The target is an acyl-CoA thioesterase from Actinomycetota, or possibly one domain of it. Its binding site combines a beta strand with a neighboring patch of helix and loop.

Target sequence: MAFHYQFRPRYIDCDAQKVMHNANYLAYVDDAVDCFFRSRLGGFEEVGFDAMVKKATVEWQAPARMHDIVDCDVRISRWGNTSFDVEVVGTIHGEPCFTAFVVNVSTTPGAPVPTPVPEHVRAALSE

The starting design is an 89-residue minibinder: MRNRERFRVVLTFYFEDGTVRRVTLEFEREDGRLRLVRLTVEYLPGDDDPPPPVPDPLEEHRLVRRLIDEVVRIYGDAEEVTIRYEPLN

The predicted pose of the binder on its target:
């Protein structure tokens, strides 16, 4: 089941033409993924899990403008052994805006070494 | 879709701790204007394959913003631009 997240570009997110600067999407994508993890897992230390971003890609279909409301659906798009991909699909009034793909590497807290995704984490993020 | 041209800018960063980052910007040119259509930021496997460092997101976003702006301003006619930064040591 997809997790819903929403953001609205502010004046500081936009260029002089009131269009959201492409670089500023990364912060919102990071927050959306973090909110998704927190909604399904709570605290990472409590579940013995951590994730590190190996790769992030953002593709744009249309720009967001200042004061638009960007609706985002967040879901796991791929499971690997020690990695997993999170997809963030952003729309404005149902029309495509951007799609982001975030490759995460599963680690244990305090030891940034790749480890297999714990089964309870995989189950919680797949709901 | 006859007058849409695509090109990319690839920047590879080599850090003191052996990590390598690659930022790829992919643009479309339509009627003389550039539009960024894809941004990828990734860690590359290095010779010593250490755990990825935790980046400073604010500094990284500032760098990416500056790179996008410079490509649009200076290299609008280029088919591909490759920029390489040397290690600071």
């Amino acid at each position: 089941m997809a997790f819903h997240y929403q953001f609205r570009p502010r004046y500081i997110d936009c260029d002089a033409q009131k269009v959201m600067h492409n670089a500023n999407y990364l912060a919102y994508v990071d927050d959306a993924v973090d909110c998704f993890f927190r909604s399904r897992l709570g605290g990472f230390e409590e579940v013995g899990f951590d994730a590190m971003v190996k790769k992030a890609t953002v593709e744009w279909q249309a720009p967001a403008r200042m004061h638009d409301i960007v609706d985002c659906d967040v879901r796991i798009s791929r499971w690997g052994n020690t990695s997993f991909d999170v997809e963030v699909v952003g729309t404005i009034h149902g029309e495509p805006c951007f799609t982001a793909f975030v490759v995460n590497v599963s680690t244990t807290p305090g030891a940034p070494v790749p480890t297999p995704v714990p089964e309870h984490v995989r189950a919680a993020l797949s709901e | 879709m006859r007058n849409r041209e695509r090109f990319r800018v690839v920047l590879t960063f080599y850090f003191e701790d052996g990590t390598v980052r690659r930022v790829t910007l992919e643009f479309e040119r339509e009627d003389g204007r550039l539009r960024l259509v894809r941004l990828t930021v990734e860690y590359l496997p290095g010779d010593d394959d250490p755990p990825p460092p935790v980046p400073d997101p604010l500094e990284e976003h500032r760098l990416v913003r500056r790179l996008i702006d410079e490509v649009v301003r200076i290299y609008g006619d280029a088919e591909e631009v490759t920029i390489r930064y040397e290690p600071l040591n």

The binder's third strand pairs, backbone to backbone, with the target strand running from Val53 to Trp60, while its helix lies near target His21 and Leu26. All structures and binding outcomes here are computed predictions, not measurements. Every substitution is in the binder, and each mutant is built on the running best, initially the starting design.

Is the E42M mutant a stronger binder than the running best? Yes, it is predicted to be stronger, and Met42 is carried forward. On the binder's pairing strand, both Glu42 and Met42 rest against target Lys55. Methionine may suit the greasy stem of that lysine, though the unchanged contact offers no clear explanation.

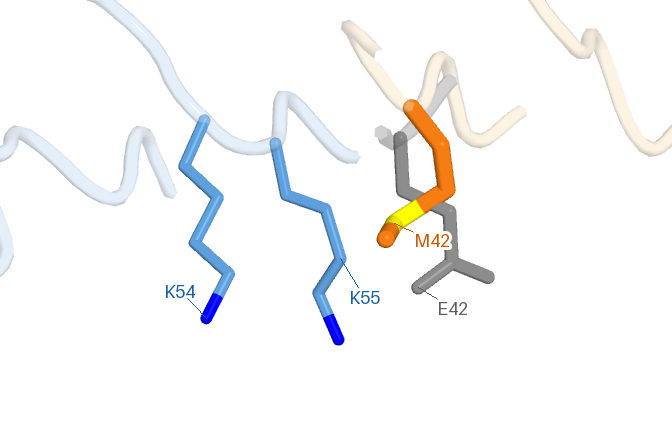
E42M near target Lys54 and Lys55, with the old side chain gray, the new one orange and target residues blue. Only one of the repeated predictions is pictured each time, with dashes for its possible hydrogen bonds; the text goes by what most predictions agree on, which may be fewer bonds.

Is V37D with M42Y an improvement or a regression? Neither: predicted binding is on par, so the running best stays. Aspartate at strand position 37 only grazes the target, as valine does. Tyr42 keeps the contact with target Lys55, which binder Tyr43 now also touches.

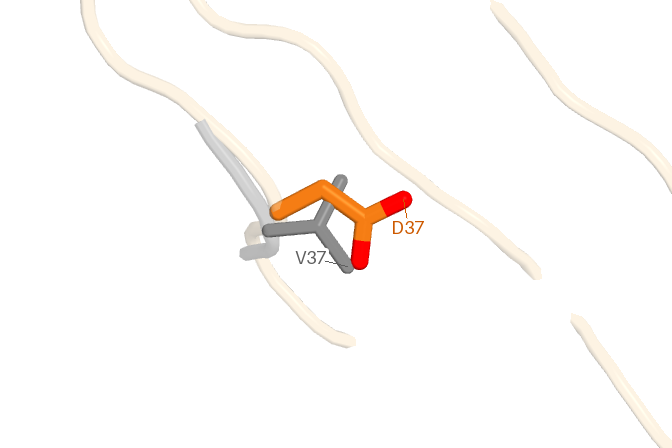
V37D, with no target residue close enough to be drawn.

Would the L39R, R66F and L67Q mutant be preferred for engaging the target? No, the running best is predicted to bind far better. The mutant has no reliable pose. In the running best, strand residue Leu39 nestles against target Leu26 and Trp60, while on the helix Arg66 forms a salt bridge with target Asp15 and Leu67 touches target Asn22. A charge in Leu39's nonpolar niche could be costly, but any of these substitutions may contribute.

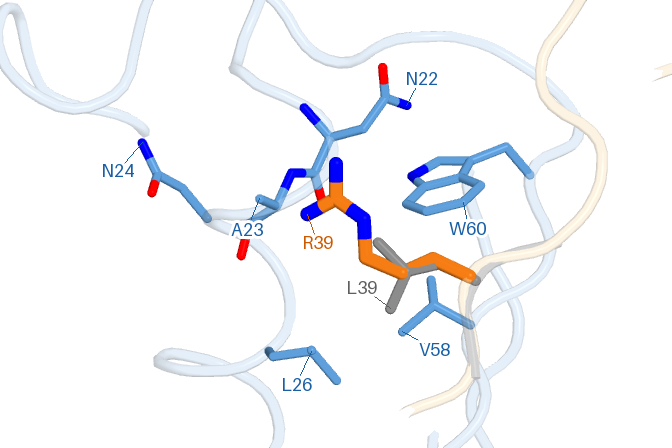
L39R laid onto the earlier design's pose, near target Leu26, Val58 and Trp60.

Does binding get worse or better with R38L and E70Y? Worse, the prediction suggests. On the strand, Leu38 still touches target Thr57 and Glu59 but cannot form arginine's salt bridge with the latter. On the helix, Tyr70 trades glutamate's hydrogen bond to target His21 for one to Asn24 and contact with Ala23. Binder Leu67 also loses touch with target Asn22.

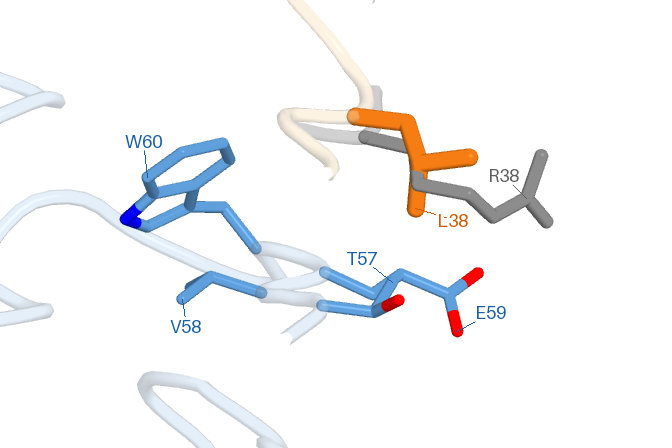
R38L beside target Thr57 and Glu59.

What is the expected effect of E70D on binding? Essentially none, so Glu70 stays. The shorter aspartate still touches and hydrogen-bonds to target His21, suggesting some leeway in side-chain length.

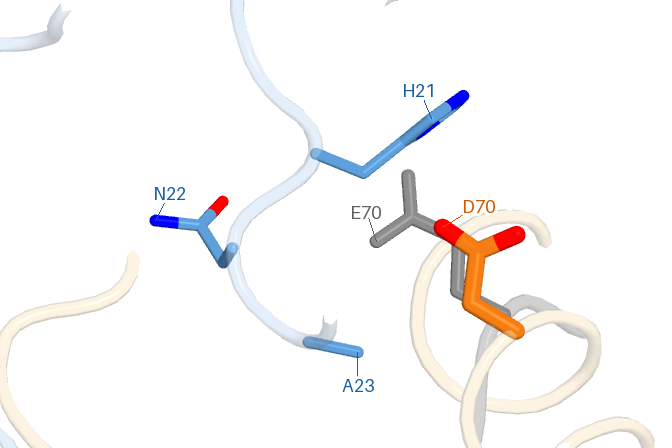
E70D near target His21, Asn22 and Ala23.

Is the R38S, I74M and G76P mutant a stronger binder? Yes, it is predicted to be, and it becomes the running best. Ser38 touches target Glu59 without a salt bridge, so that charge pair looks dispensable. Met74 on the helix meets target Ala23 as isoleucine did, and loop position 76 makes no lasting contact. Binder Glu70 gains hydrogen bonds to the backbone of target Asn22 and Ala23, while Leu39 loses contact with target Leu26. A better-seated helix might explain the gain, but no single substitution can take the credit.

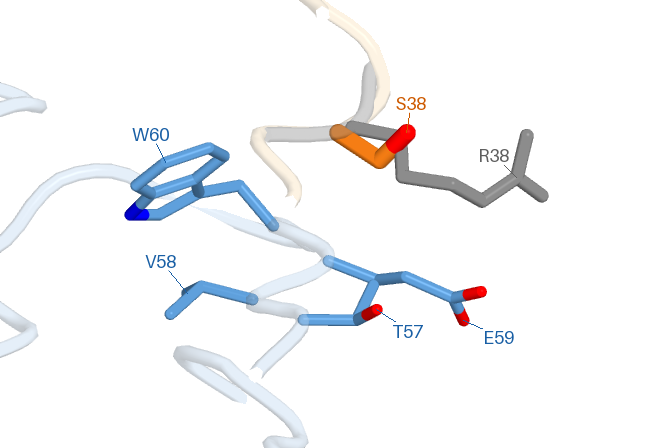
R38S near target Thr57 and Glu59.

Is V37K with D56G an improvement or a regression? A predicted improvement, and both substitutions are kept. Lys37 hydrogen-bonds to target Trp60 just as valine did, backbone to backbone, and loop position 56 has no steady contact before or after. The contacts leave this gain unexplained.

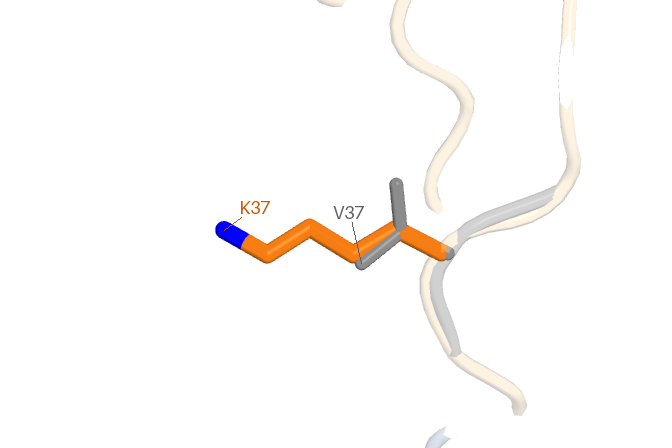
V37K, with no target residue near enough to show.

Would the S38G and M74A mutant be preferred? No, the running best is expected to bind better. Gly38 only brushes the target strand where serine rested on Glu59, and Ala74 loses methionine's contact with target Ala23. Binder Glu70's hydrogen bond to the Ala23 backbone goes too. Trimming both side chains plausibly leaves too little to support the interface.

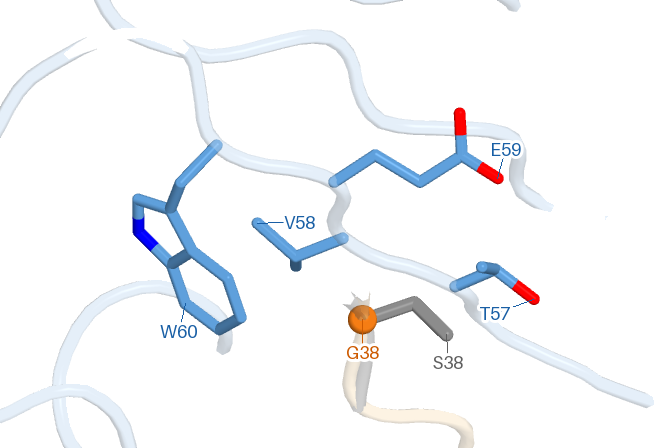
S38G alongside target Thr57 through Trp60.

Does binding get worse or better with E70Q and V71M? Most likely neither, by prediction, and the running best stands. Gln70 preserves glutamate's hydrogen bonds to target His21 and the Asn22 and Ala23 backbone, so a negative charge seems unnecessary here. Neighboring Met71, like valine, only skims target Ala23. Binder Leu39 and Met74 pick up contact with target Leu26, to no evident benefit.

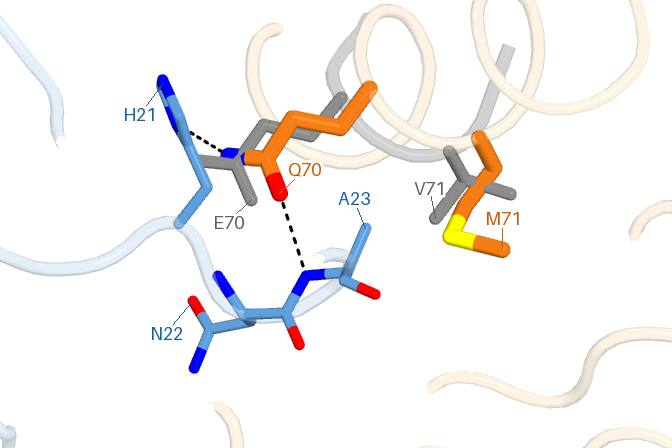
E70Q and V71M near target His21, Asn22 and Ala23.

What is the expected effect of M42E with L67N? Little or none, so neither is kept. The restored Glu42 still lies against target Lys55. Asn67 hydrogen-bonds to target Asn22 where leucine simply touched it, and binder Arg66 gains a salt bridge with target Asp15. These polar contacts could offset losing methionine, or methionine may matter less in this background.

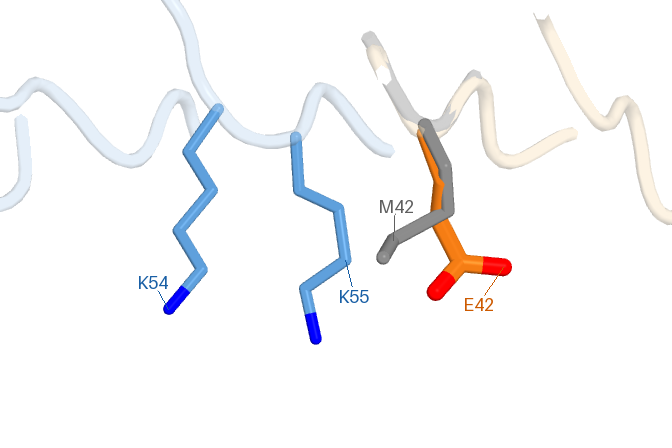
M42E beside target Lys54 and Lys55.

Is the L11M, M42E and P57K mutant a stronger binder? No, it is predicted to be equivalent and is set aside. Position 11, on the binder's first strand, and loop position 57 make no lasting target contact in either form. Glu42 again takes methionine's place against target Lys55, further hinting that methionine's advantage depends on context.

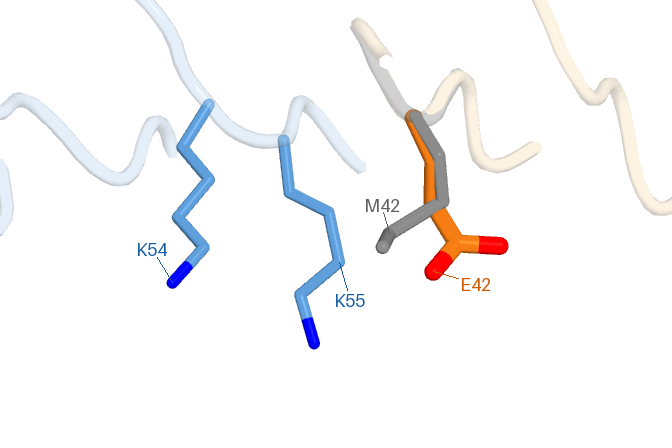
M42E with target Lys54 and Lys55 nearby.

Is the L39F, T40K and E70M mutant an improvement or a regression? A large predicted regression, with no dependable pose. In the running best, Leu39 sits against target Trp60, Thr40 touches target Lys55 and hydrogen-bonds to Thr57, and Glu70 bonds to the His21 patch. Phenylalanine may crowd its niche, lysine may repel target Lys55, and methionine cannot replace glutamate's hydrogen bonds. Their effects cannot be separated.

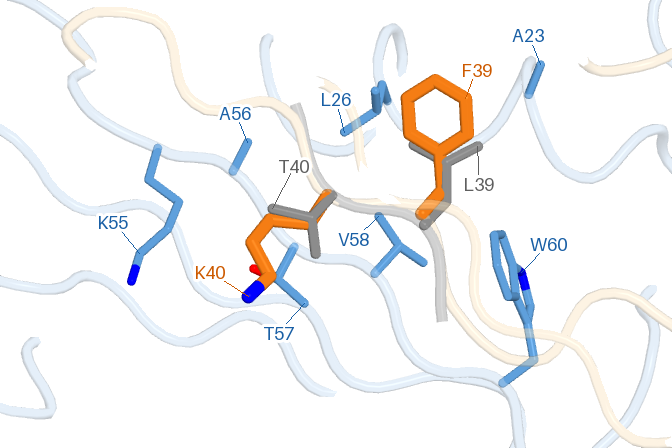
L39F and T40K near target Leu26, Lys55, Thr57 and Trp60.

Would L36Q be preferred for engaging the target? No, the running best is predicted to bind better. Strand residue Leu36 fits against target Asn22 and Trp60. Glutamine keeps the Trp60 contact and hydrogen-bonds to Asn22, but binder Glu70 loses its bonds to the backbone of target Asn22 and Ala23. A nonpolar side chain seems better suited to this meeting point of strand and helix.

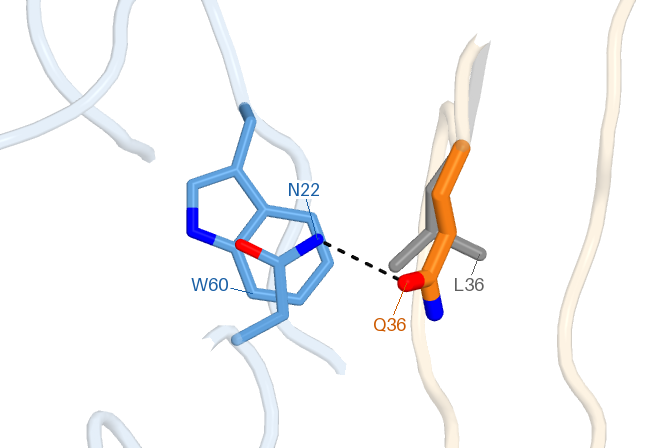
L36Q beside target Asn22 and Trp60.

Does binding get worse or better with E70L? Worse, according to the prediction. Leucine touches target Ala23 but gives up glutamate's hydrogen bonds to His21 and the nearby backbone. New contacts from binder Met42 and Leu44 to target Lys54 do not compensate. Since the mutants carrying aspartate or glutamine hold their ground, hydrogen bonding to His21 appears to be what counts.

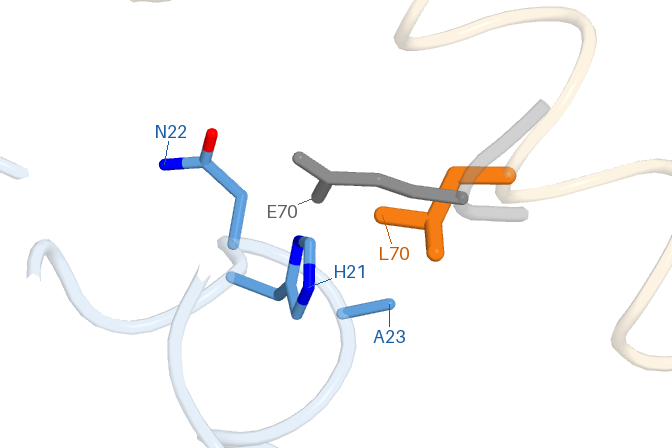
E70L near target His21, Asn22 and Ala23.

What is the expected effect of Y43R with P87N? No appreciable change, so the running best remains. Arg43 leans on target Met52 instead of Val53 and Lys54, while preserving the backbone hydrogen bond with Lys54. That bond may matter more than the aromatic ring. Position 87, on the binder's fourth strand, has no steady contact either way.

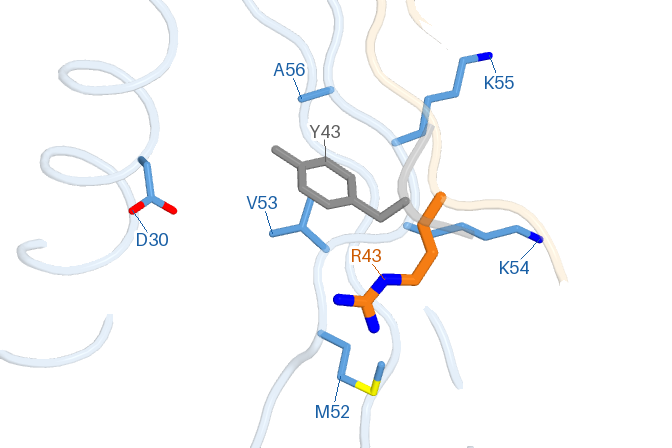
Y43R near target Met52, Val53 and Lys54.

Is the L39Y and V41D mutant a stronger binder? No, it is predicted to be far weaker. Both strand positions keep their backbone hydrogen bonds, to target Val58 and Ala56 respectively, and Tyr39 reaches target Leu26 as well as Trp60. However, binder Tyr43 shifts from target Val53 to Met52, and both Leu67's contact and Glu70's backbone bond with target Asn22 disappear. A bulky ring may displace the helix, or aspartate, a poor strand former, may be unwelcome in valine's place.

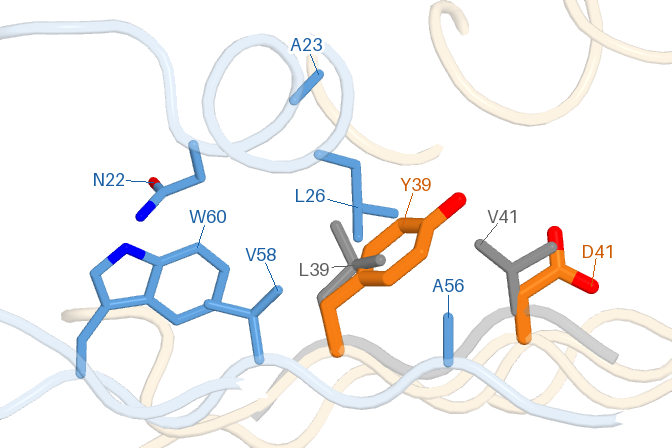
L39Y and V41D near target Leu26, Ala56, Val58 and Trp60.

Is the K37H, S38N and L39M mutant an improvement or a regression? A predicted regression. Asn38 adds contact with target Thr57, and Met39 with target Leu26, but His37 loses the backbone hydrogen bond to target Trp60. The strand pairing may be fraying at this end, though the cause cannot be pinned on one substitution.

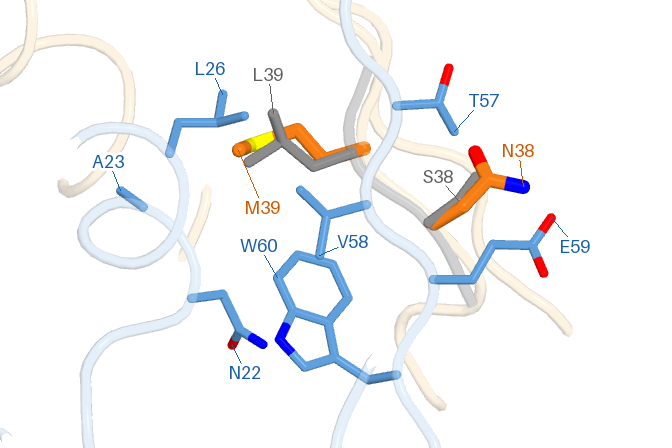
L39M and S38N near target Leu26, Thr57, Glu59 and Trp60.

The best design overall carries V37K, R38S, E42M, D56G, I74M and G76P. It is predicted to bind far better than the starting design, and its interface is modelled with confidence.

Final sequence: MRNRERFRVVLTFYFEDGTVRRVTLEFEREDGRLRLKSLTVMYLPGDDDPPPPVPGPLEEHRLVRRLIDEVVRMYPDAEEVTIRYEPLN

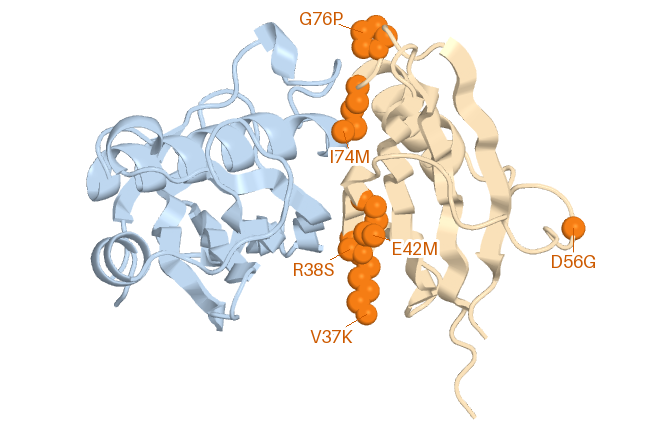
The final complex, with the target pale blue, the binder pale orange and side chains that differ from the start as orange spheres.

For this target, the predictions favor a paired strand, with binder positions 37, 39, 41 and 43 bonded to the backbone of target Trp60, Val58, Ala56 and Lys54. They favor leucine at 36 against target Trp60, and keeping Leu39, Thr40 and Val41, although those are only ever changed alongside other substitutions. Serine suffices at 38, and positions 42 and 43 accept varied side chains, with methionine at 42 helping in the starting background.

On the helix, the predictions favor glutamate or a similar hydrogen-bonding residue at 70, facing target His21, supported by a nonpolar side chain at 74 that reaches target Ala23. They argue against a greasy residue at 70, glutamine at 36, trimming 38 and 74 together, and combinations that put a ring or a charge at 39. Extra contacts alone are a poor guide, since several mutants gain them and are still predicted to bind more weakly.